The target is a ricin B lectin domain-containing protein from Streptomyces, and the sequence used here may be just one domain of it. The site is made mostly of loops, with some help from strands and a helix, and it offers a mix of nonpolar side chains, acidic groups and exposed backbone.

Target sequence: MAAVVAAAVFPTVTASPAAAQDSFKIKAFGRCVEVKDGSRQDGAPIQLYRCLDWDSQRFTFEDVGNGTVRIKTFAGKCLEVQDGSLLDGAPIVQGPCHDWRVDQEFAIVDLGNGEVGIENAGTLLWWTVEGRGIPAPIVQDPLDFHPGRFTLEY

Starting binder, a helical miniprotein of 71 residues: MTREERLEFLREVKAMPLDELAAFVEEMYELFQKYKGYRDEYPPGSPEHEIADIYNHWAFVSHNEYEERTA

Backbone model:
């Protein structure tokens, strides 16, 4: 019998309000996700960069109540997909928070070993680090055998 | 909507011929507008709130697929 690999959403319980208020860094490959250039503007993309003690590298969750979260930036904006794109490779950017933007909702999926995958609820594509440069854009791509694996550091 | 229902809908939308998609987008926008007030009137988890959530999702996905094909 072939083993069934189920992608389970481990955070089946909504985070407490205290956890939702605490900011965290999102890390991969020893580097930190940031809003590019510390921008407070709509449309600014996120990218993987060297970990620094900058507010632009800190995020918070806002519980949506349906098993997903909005990811808030230091600028008080919500992460979303650029132009609401359904395409592979579309960048993750910040924009004004709207409860009708389904691409501002993300599932945080436990991948084991303290790592998570981040799936957009509107596009069903996953955060991926594009390339190996510094900085490296964060984009959405289909789940394959190498999804982006991130850690959350409070 | 469950994640599996969202996947199935996305596949259906991506498979629609452009002329059918254009008509579908307009229909979904009308239904979205019709039911959007239910999110405020009814509690989360109610059938009425769910209807509004469904059409919000369907309108968003179909509109963005159409925009991408016609860009």
């Amino acid at each position: 019998m072939a083993a069934v690999v189920a992608a389970a959403v481990f955070p089946t319980v909504t985070a407490s309000p205290a956890a939702a208020q605490d900011s965290f860094k999102i890390k991969a490959f020893g580097r930190c996700v940031e809003v590019k250039d510390g921008s407070r503007q709509d449309g600014a993309p996120i990218q993987l960069y060297r970990c620094l003690d900058w507010d632009s590298q800190r995020f918070t969750f806002e519980d949506v109540g349906n098993g997903t979260v909005r990811i808030k930036t230091f600028a008080g904006k919500c992460l979303e997909v650029q132009d609401g794109s359904l395409l592979d490779g579309a960048p993750i950017v910040q924009g004004p928070c709207h409860d009708w933007r389904v691409d501002q909702e993300f599932a945080i999926v436990d991948l084991g070993n303290g790592e998570v995958g981040i799936e957009n609820a509107g596009t069903l594509l996953w955060w991926t680090v594009e390339g190996r440069g510094i900085p490296a854009p964060i984009v959405q791509d289909p789940l394959d055998f190498h999804p982006g694996r991130f850690t959350l550091e409070y | 909507m469950t994640r599996e229902e969202r996947l199935e809908f996305l596949r259906e939308v991506k498979a629609m011929p452009l002329d059918e998609l254009a008509a579908f987008v307009e229909e979904m926008y009308e239904l979205f507008q019709k039911y959007k007030g239910y999110r405020d009137e009814y509690p989360p988890g109610s059938p009425e709130h769910e209807i509004a959530d469904i059409y919000n999702h369907w309108a968003f996905v179909s509109h963005n697929e159409y925009e991408e094909r016609t860009a």

Every structure and binding outcome here is computed, and none has been measured. Substitutions always refer to the binder, and each design is built on and compared with the best design so far, initially the starting one.

If we swap in L10W, does the binder hold onto the target any differently?

Prediction: Yes, its hold weakens. L10, in the binder's first helix, only grazes target L86, T123 and L124. Tryptophan might seem a way to fill that space, but the variant has no reliable bound pose. The large ring may simply not fit.

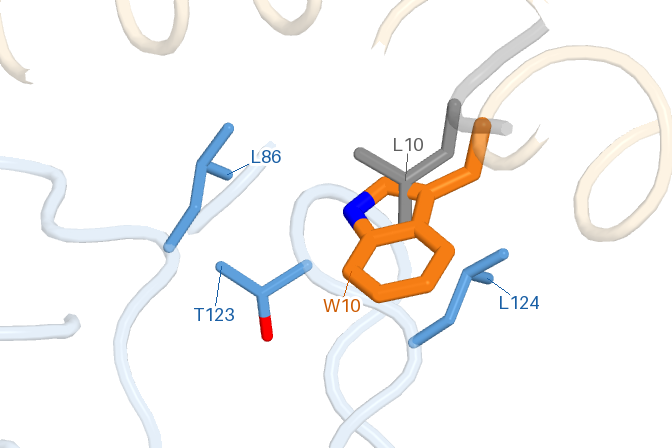
L10W near target L86, T123 and L124, with the old side chain in gray, the new one in orange and target residues in blue. These views use one predicted model apiece and draw its polar contacts as dashes; the text counts only contacts that most of the models share.

Is N56H affinity-enhancing, affinity-reducing or neutral?

Prediction: Affinity-reducing. N56, in the third helix, rests against target W100 and hydrogen-bonds to its backbone. With histidine there, the binder's placement becomes uncertain. A backbone hydrogen bond needs the right distance and angle, which a bulkier ring may be unable to reproduce.

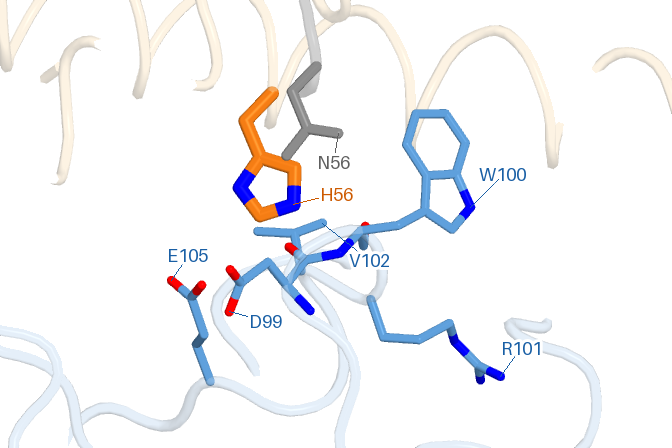
N56H with target D99, W100, R101, V102 and E105.

Does R6T+L10V+E68F count as a gain, a loss or neutral for binding?

Prediction: A loss. In the starting design, R6 hydrogen-bonds to the backbone of target A121, L10 makes its light contacts, and E68 engages the target's S85 to L87 loop. No dependable pose emerges with all three replaced, and the blame cannot be assigned to any one of them.

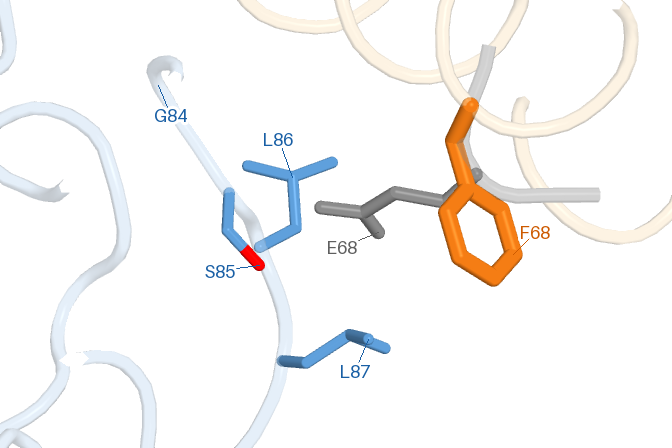
The E68F substitution with target G84, S85, L86 and L87.

Is binding preserved, improved or reduced following E68L?

Prediction: Reduced. E68, near the end of the third helix, hydrogen-bonds to target S85 and the backbone of L86 while lying against L86 and L87. Leucine could suit those nonpolar neighbors, but its side chain cannot hydrogen-bond. In this design the exchange leaves the binder without a well-defined position.

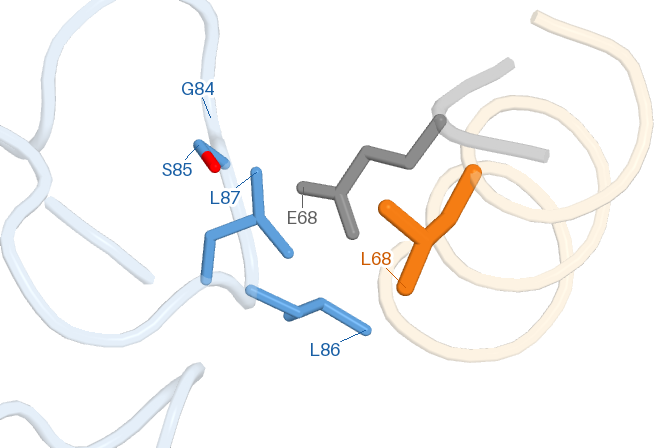
E68L beside target G84, S85, L86 and L87.

We need a binder at least as good as the best design so far. Does E68R clear that bar?

Prediction: No, it falls short. Arginine is long and polar, but it reverses the charge and donates hydrogen bonds where glutamate accepts them. That may be a poor match for the target's S85 and L86 backbone, though the modelled complex is too uncertain to show it.

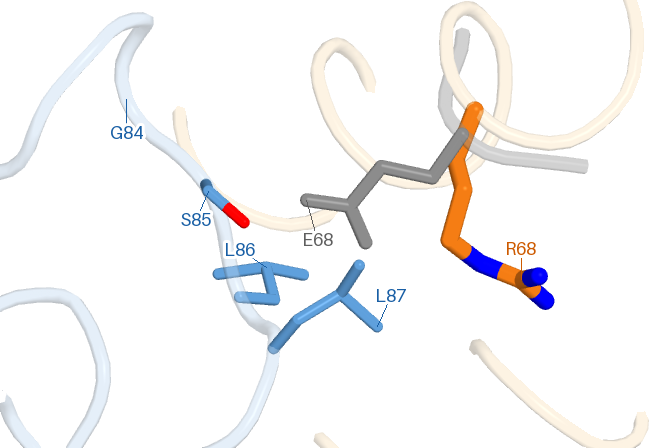
E68R beside target G84, S85, L86 and L87.

Should we worry that R6E might wreck binding?

Prediction: Yes, binding worsens sharply. The first helix gives up the arginine that hydrogen-bonds to the backbone of target A121, and no convincing pose remains. Charge may matter more than that one bond, since the new glutamate faces a part of the target that includes the acidic E119.

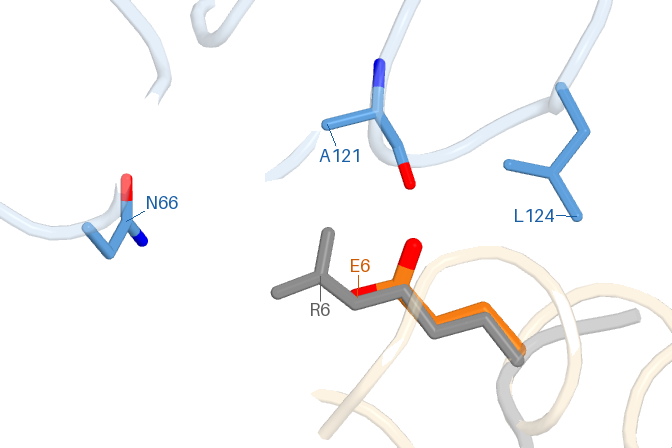
R6E overlaid on the earlier design's pose, with target N66, A121 and L124.

Does R6Q+F60A+E68G change the binder's grip on the target?

Prediction: Yes, the grip is far weaker. F60, in the third helix, lies against target G84, V102 and D103, and alanine removes its ring. R6 loses its charge and E68 its whole side chain as well. The binder no longer docks reliably, but the three effects cannot be separated.

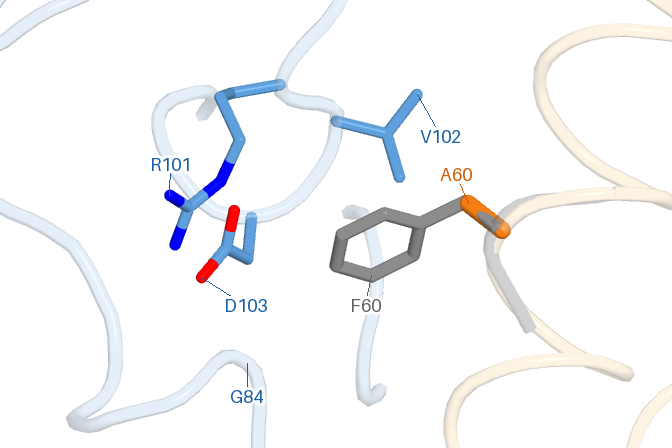
The F60A substitution overlaid on the earlier design's pose, with target G84, R101, V102 and D103.

How should we classify Y38W+A52Y+E67K: affinity-enhancing, affinity-reducing or neutral?

Prediction: Affinity-enhancing. None of the three original residues makes steady contact with the target. In the third helix, K67 now hydrogen-bonds to the backbone of target D83, and Y52 brushes target D99 and W100. W38, in the second helix, still has no lasting contact, and its neighbor R39 loses a hydrogen bond to the target's D99 backbone.

Longer reach at positions 52 and 67 plausibly extends the interface, though the gain belongs to the set. This becomes the best design so far, and all three substitutions carry forward.

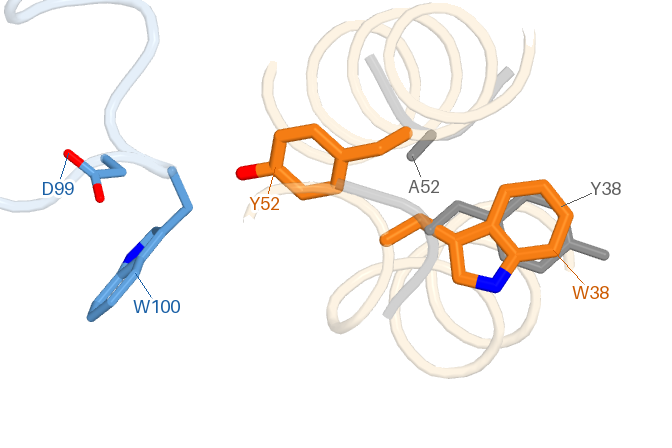
A52Y and Y38W, with target D99 and W100.

Would F60L be a gain, a loss or neutral for binding?

Prediction: A loss. F60 at this stage sits against target R101, V102 and D103. The variant adopts a different pose, with L60 against target D37, G38 and W54. Leucine is still hydrophobic, so the shift suggests that the size or flat shape of phenylalanine helps locate the binder.

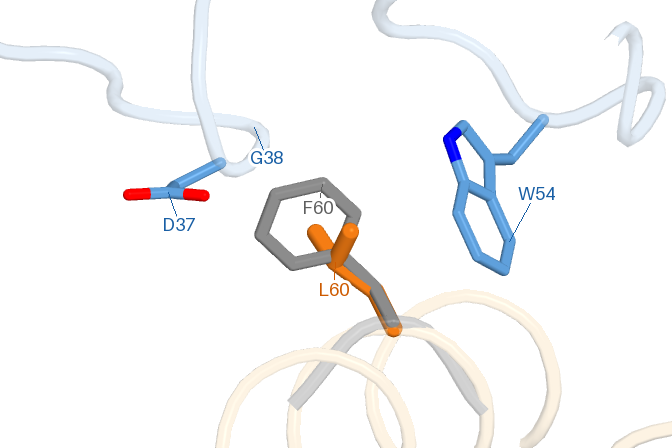
F60L with the old binder overlaid on the new pose, beside target D37, G38 and W54.

Does E68S preserve, improve or reduce binding?

Prediction: Binding is reduced. E68 here hydrogen-bonds to target S85 and leans on S85 and L87. Serine keeps a polar group but may be too short to reach the loop, and the variant settles into no clear pose.

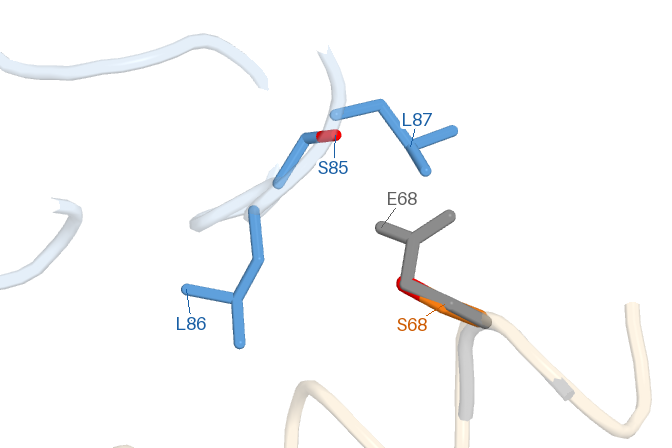
E68S with target S85, L86 and L87.

Is F9Q at least as good as the best design so far?

Prediction: Yes, and it surpasses it. Neither residue at this first-helix position touches the target steadily, so the effect seems indirect. Binder H57 gains contact with target V102 and G122, plus a hydrogen bond to the G122 backbone. Meanwhile R6 loses its bond to target A121, and N56 stops resting on target W100.

The polar replacement may let the helices sit slightly differently. F9Q is carried forward.

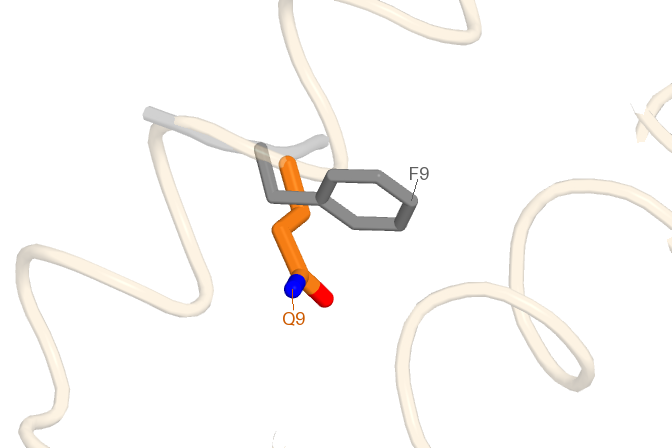
F9Q, with no target residue close enough to be drawn.

Is there reason to fear that L7K will spoil binding?

Prediction: No, binding stays about the same. L7, in the first helix, lies against target L124, and K7 does too. The carbon chain of lysine can probably stand in for leucine at this contact. With no clear gain, the best design so far keeps L7.

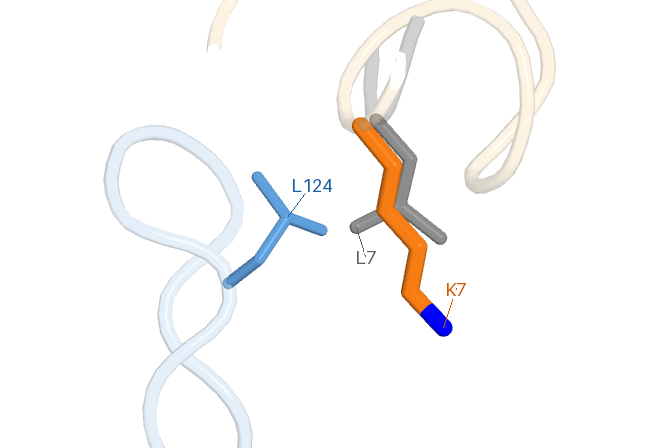
L7K next to target L124.

With R3Q swapped in, does the binder hold on any differently?

Prediction: Yes, it loses much of its hold. R3, at the start of the first helix, lies against target E119 and forms a salt bridge with it. Glutamine is shorter and uncharged, and the variant cannot be placed with confidence. That charge pair likely anchors this end of the binder.

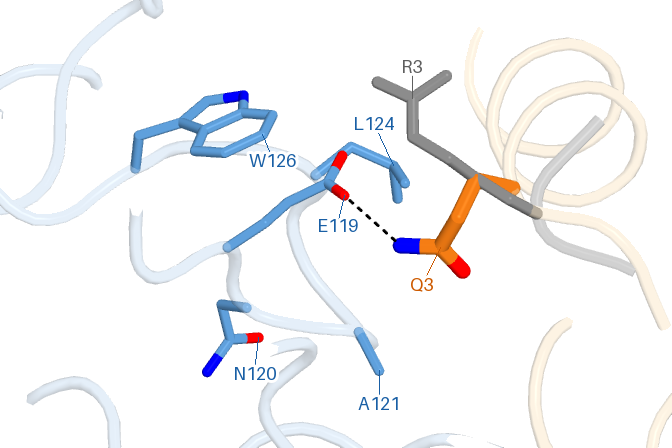
R3Q with target E119, N120, A121, L124 and W126.

Does R6M+L7Y+E68F enhance affinity, reduce it or leave it alone?

Prediction: It reduces affinity greatly. Beforehand, R6 only skims target N66, A121 and L124, L7 contacts L124, and E68 hydrogen-bonds to target S85 and the L86 backbone. Afterward there is no trustworthy pose. Lost charge or a crowding ring could contribute, but this combination cannot tell us which.

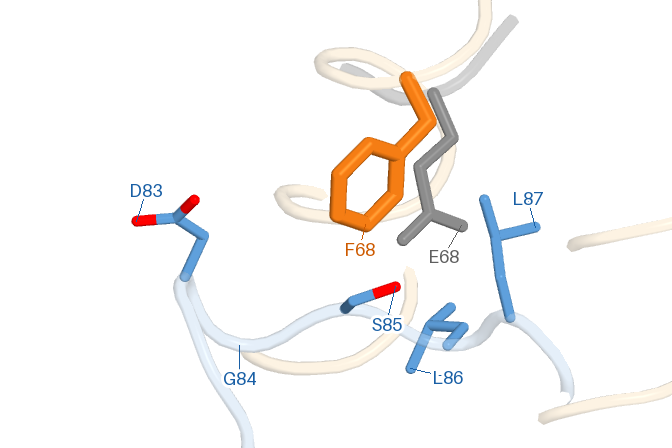
The E68F substitution with target D83, G84, S85, L86 and L87.

Which label fits the effect of K14F on binding: gain, loss or neutral?

Prediction: Loss, and a large one. K14, in the first helix, makes only glancing contact with target L86. A phenylalanine near a leucine sounds attractive, yet the bound arrangement becomes uncertain. So slight an original contact does not explain so large a drop.

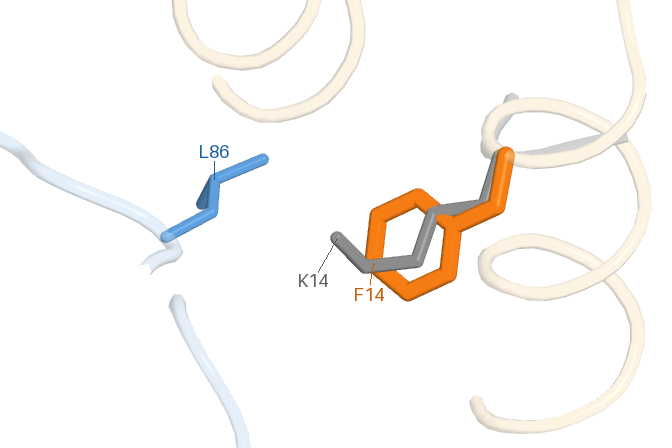
K14F overlaid on the earlier design's pose, with target L86.

With E68F alone, is binding preserved, improved or reduced?

Prediction: Roughly preserved. The glutamate's hydrogen bonds and packing at target S85, L86 and L87 disappear, F68 makes no steady contact, and binder H57 loses touch with target V102. The contacts do not explain why this is tolerated, although the improved design may depend less on position 68.

The result also suggests that the earlier drop with R6M+L7Y+E68F involves the first-helix changes. E68 stays.

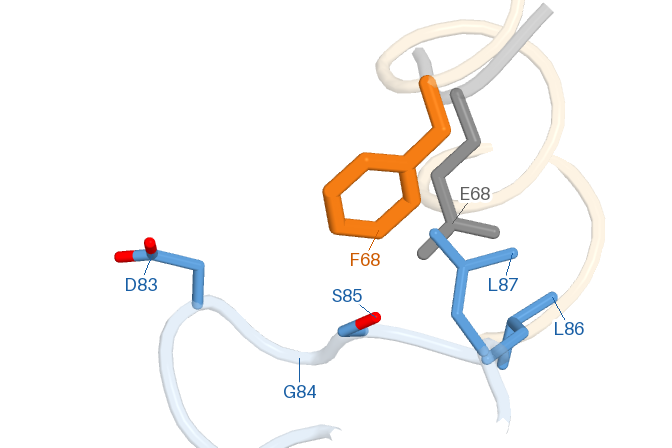
E68F with target D83, G84, S85, L86 and L87.

Does K36E meet the bar set by the best design so far?

Prediction: Yes, it exceeds it. Position 36, in the second helix, has no steady target contact as either lysine or glutamate. The charge reversal might stabilize the binder or alter longer-range electrostatics, but the contacts offer no explanation. K36E is carried forward.

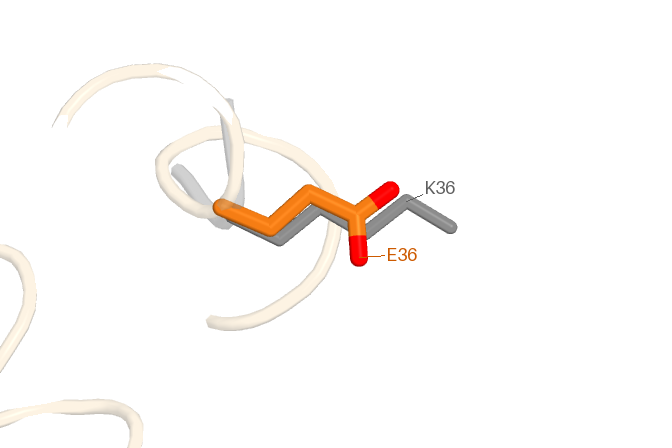
K36E, with no target residue near enough to be shown.

Should we be concerned about what H57I does to binding?

Prediction: Yes, binding gets much worse. H57, in the third helix, nestles against target V102 and G122 and hydrogen-bonds to the G122 backbone. Isoleucine only grazes V102, and binder F60 also loses contact with target T123. This spot seems to need histidine's combination of a flat ring and a polar nitrogen.

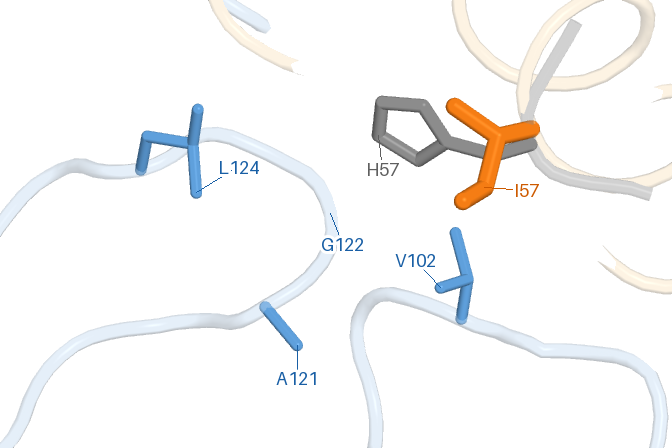
H57I with target V102, A121, G122 and L124.

Does Y52N make any difference to the binder's hold?

Prediction: Yes, the hold weakens greatly. Y52 touches target D99 and W100 only lightly, and N52 makes no steady contact. Binder R39 leaves target D99, forming a salt bridge with target E105 but also approaching the like-charged target R70. Binder H57 loses contact with target V102, while N56 gains it. The tyrosine ring may matter mainly by keeping its neighbors in place.

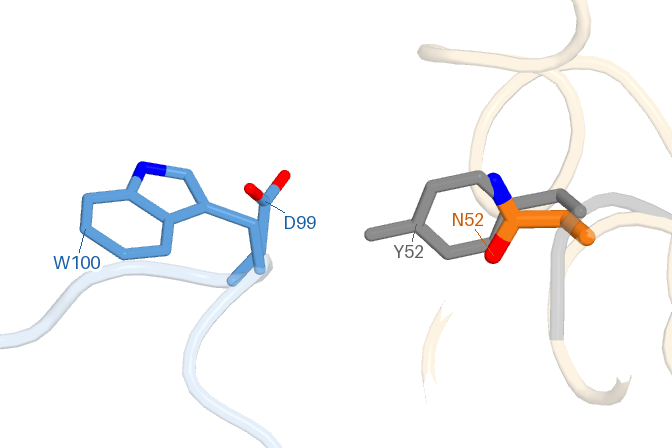
Y52N with target D99 and W100.

The best design overall is the starting binder with F9Q+K36E+Y38W+A52Y+E67K. It is predicted to bind far better than the start, with a confidently modelled interface.

Final sequence: MTREERLEQLREVKAMPLDELAAFVEEMYELFQKYEGWRDEYPPGSPEHEIYDIYNHWAFVSHNEYKERTA

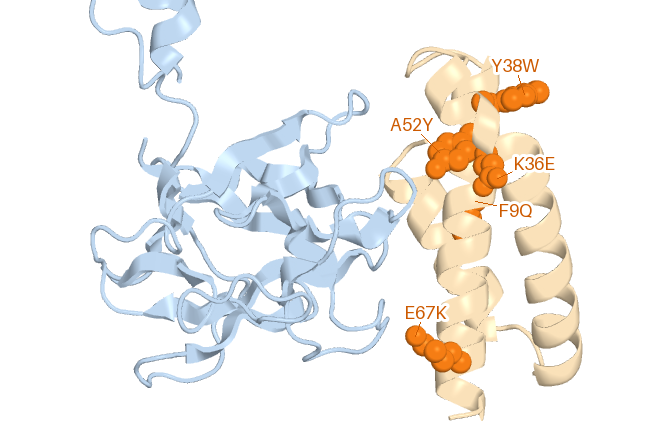
The final complex, with the target in pale blue, the binder in pale orange and side chains that differ from the start as orange spheres.

For this target, the predictions favor a third helix that combines rings with hydrogen bonds to exposed backbone. Binder F60 sits among target G84, L86, V102, D103, G122 and T123, while N56, H57 and K67 bond to the backbones of target W100, G122 and D83, respectively. Y52 is worth keeping despite its light contact. Glutamate at 68 suits the target's S85 to L87 loop, though phenylalanine is tolerated in a later design.

In the first helix, they favor arginine at 3 to pair with target E119, arginine at 6, and leucine or lysine at 7 against target L124. In the second, the final model has F32 against target W100 and R39 in a salt bridge with target D99, though neither is tested by substitution. Away from direct contact, Q9 and E36 are both favored.

The changes to avoid, by these predictions, are neutralizing R3, making position 6 acidic, putting large rings at 10 or 14, enlarging N56 to histidine, and trading the rings at 52, 57 or 60 for smaller or aliphatic side chains.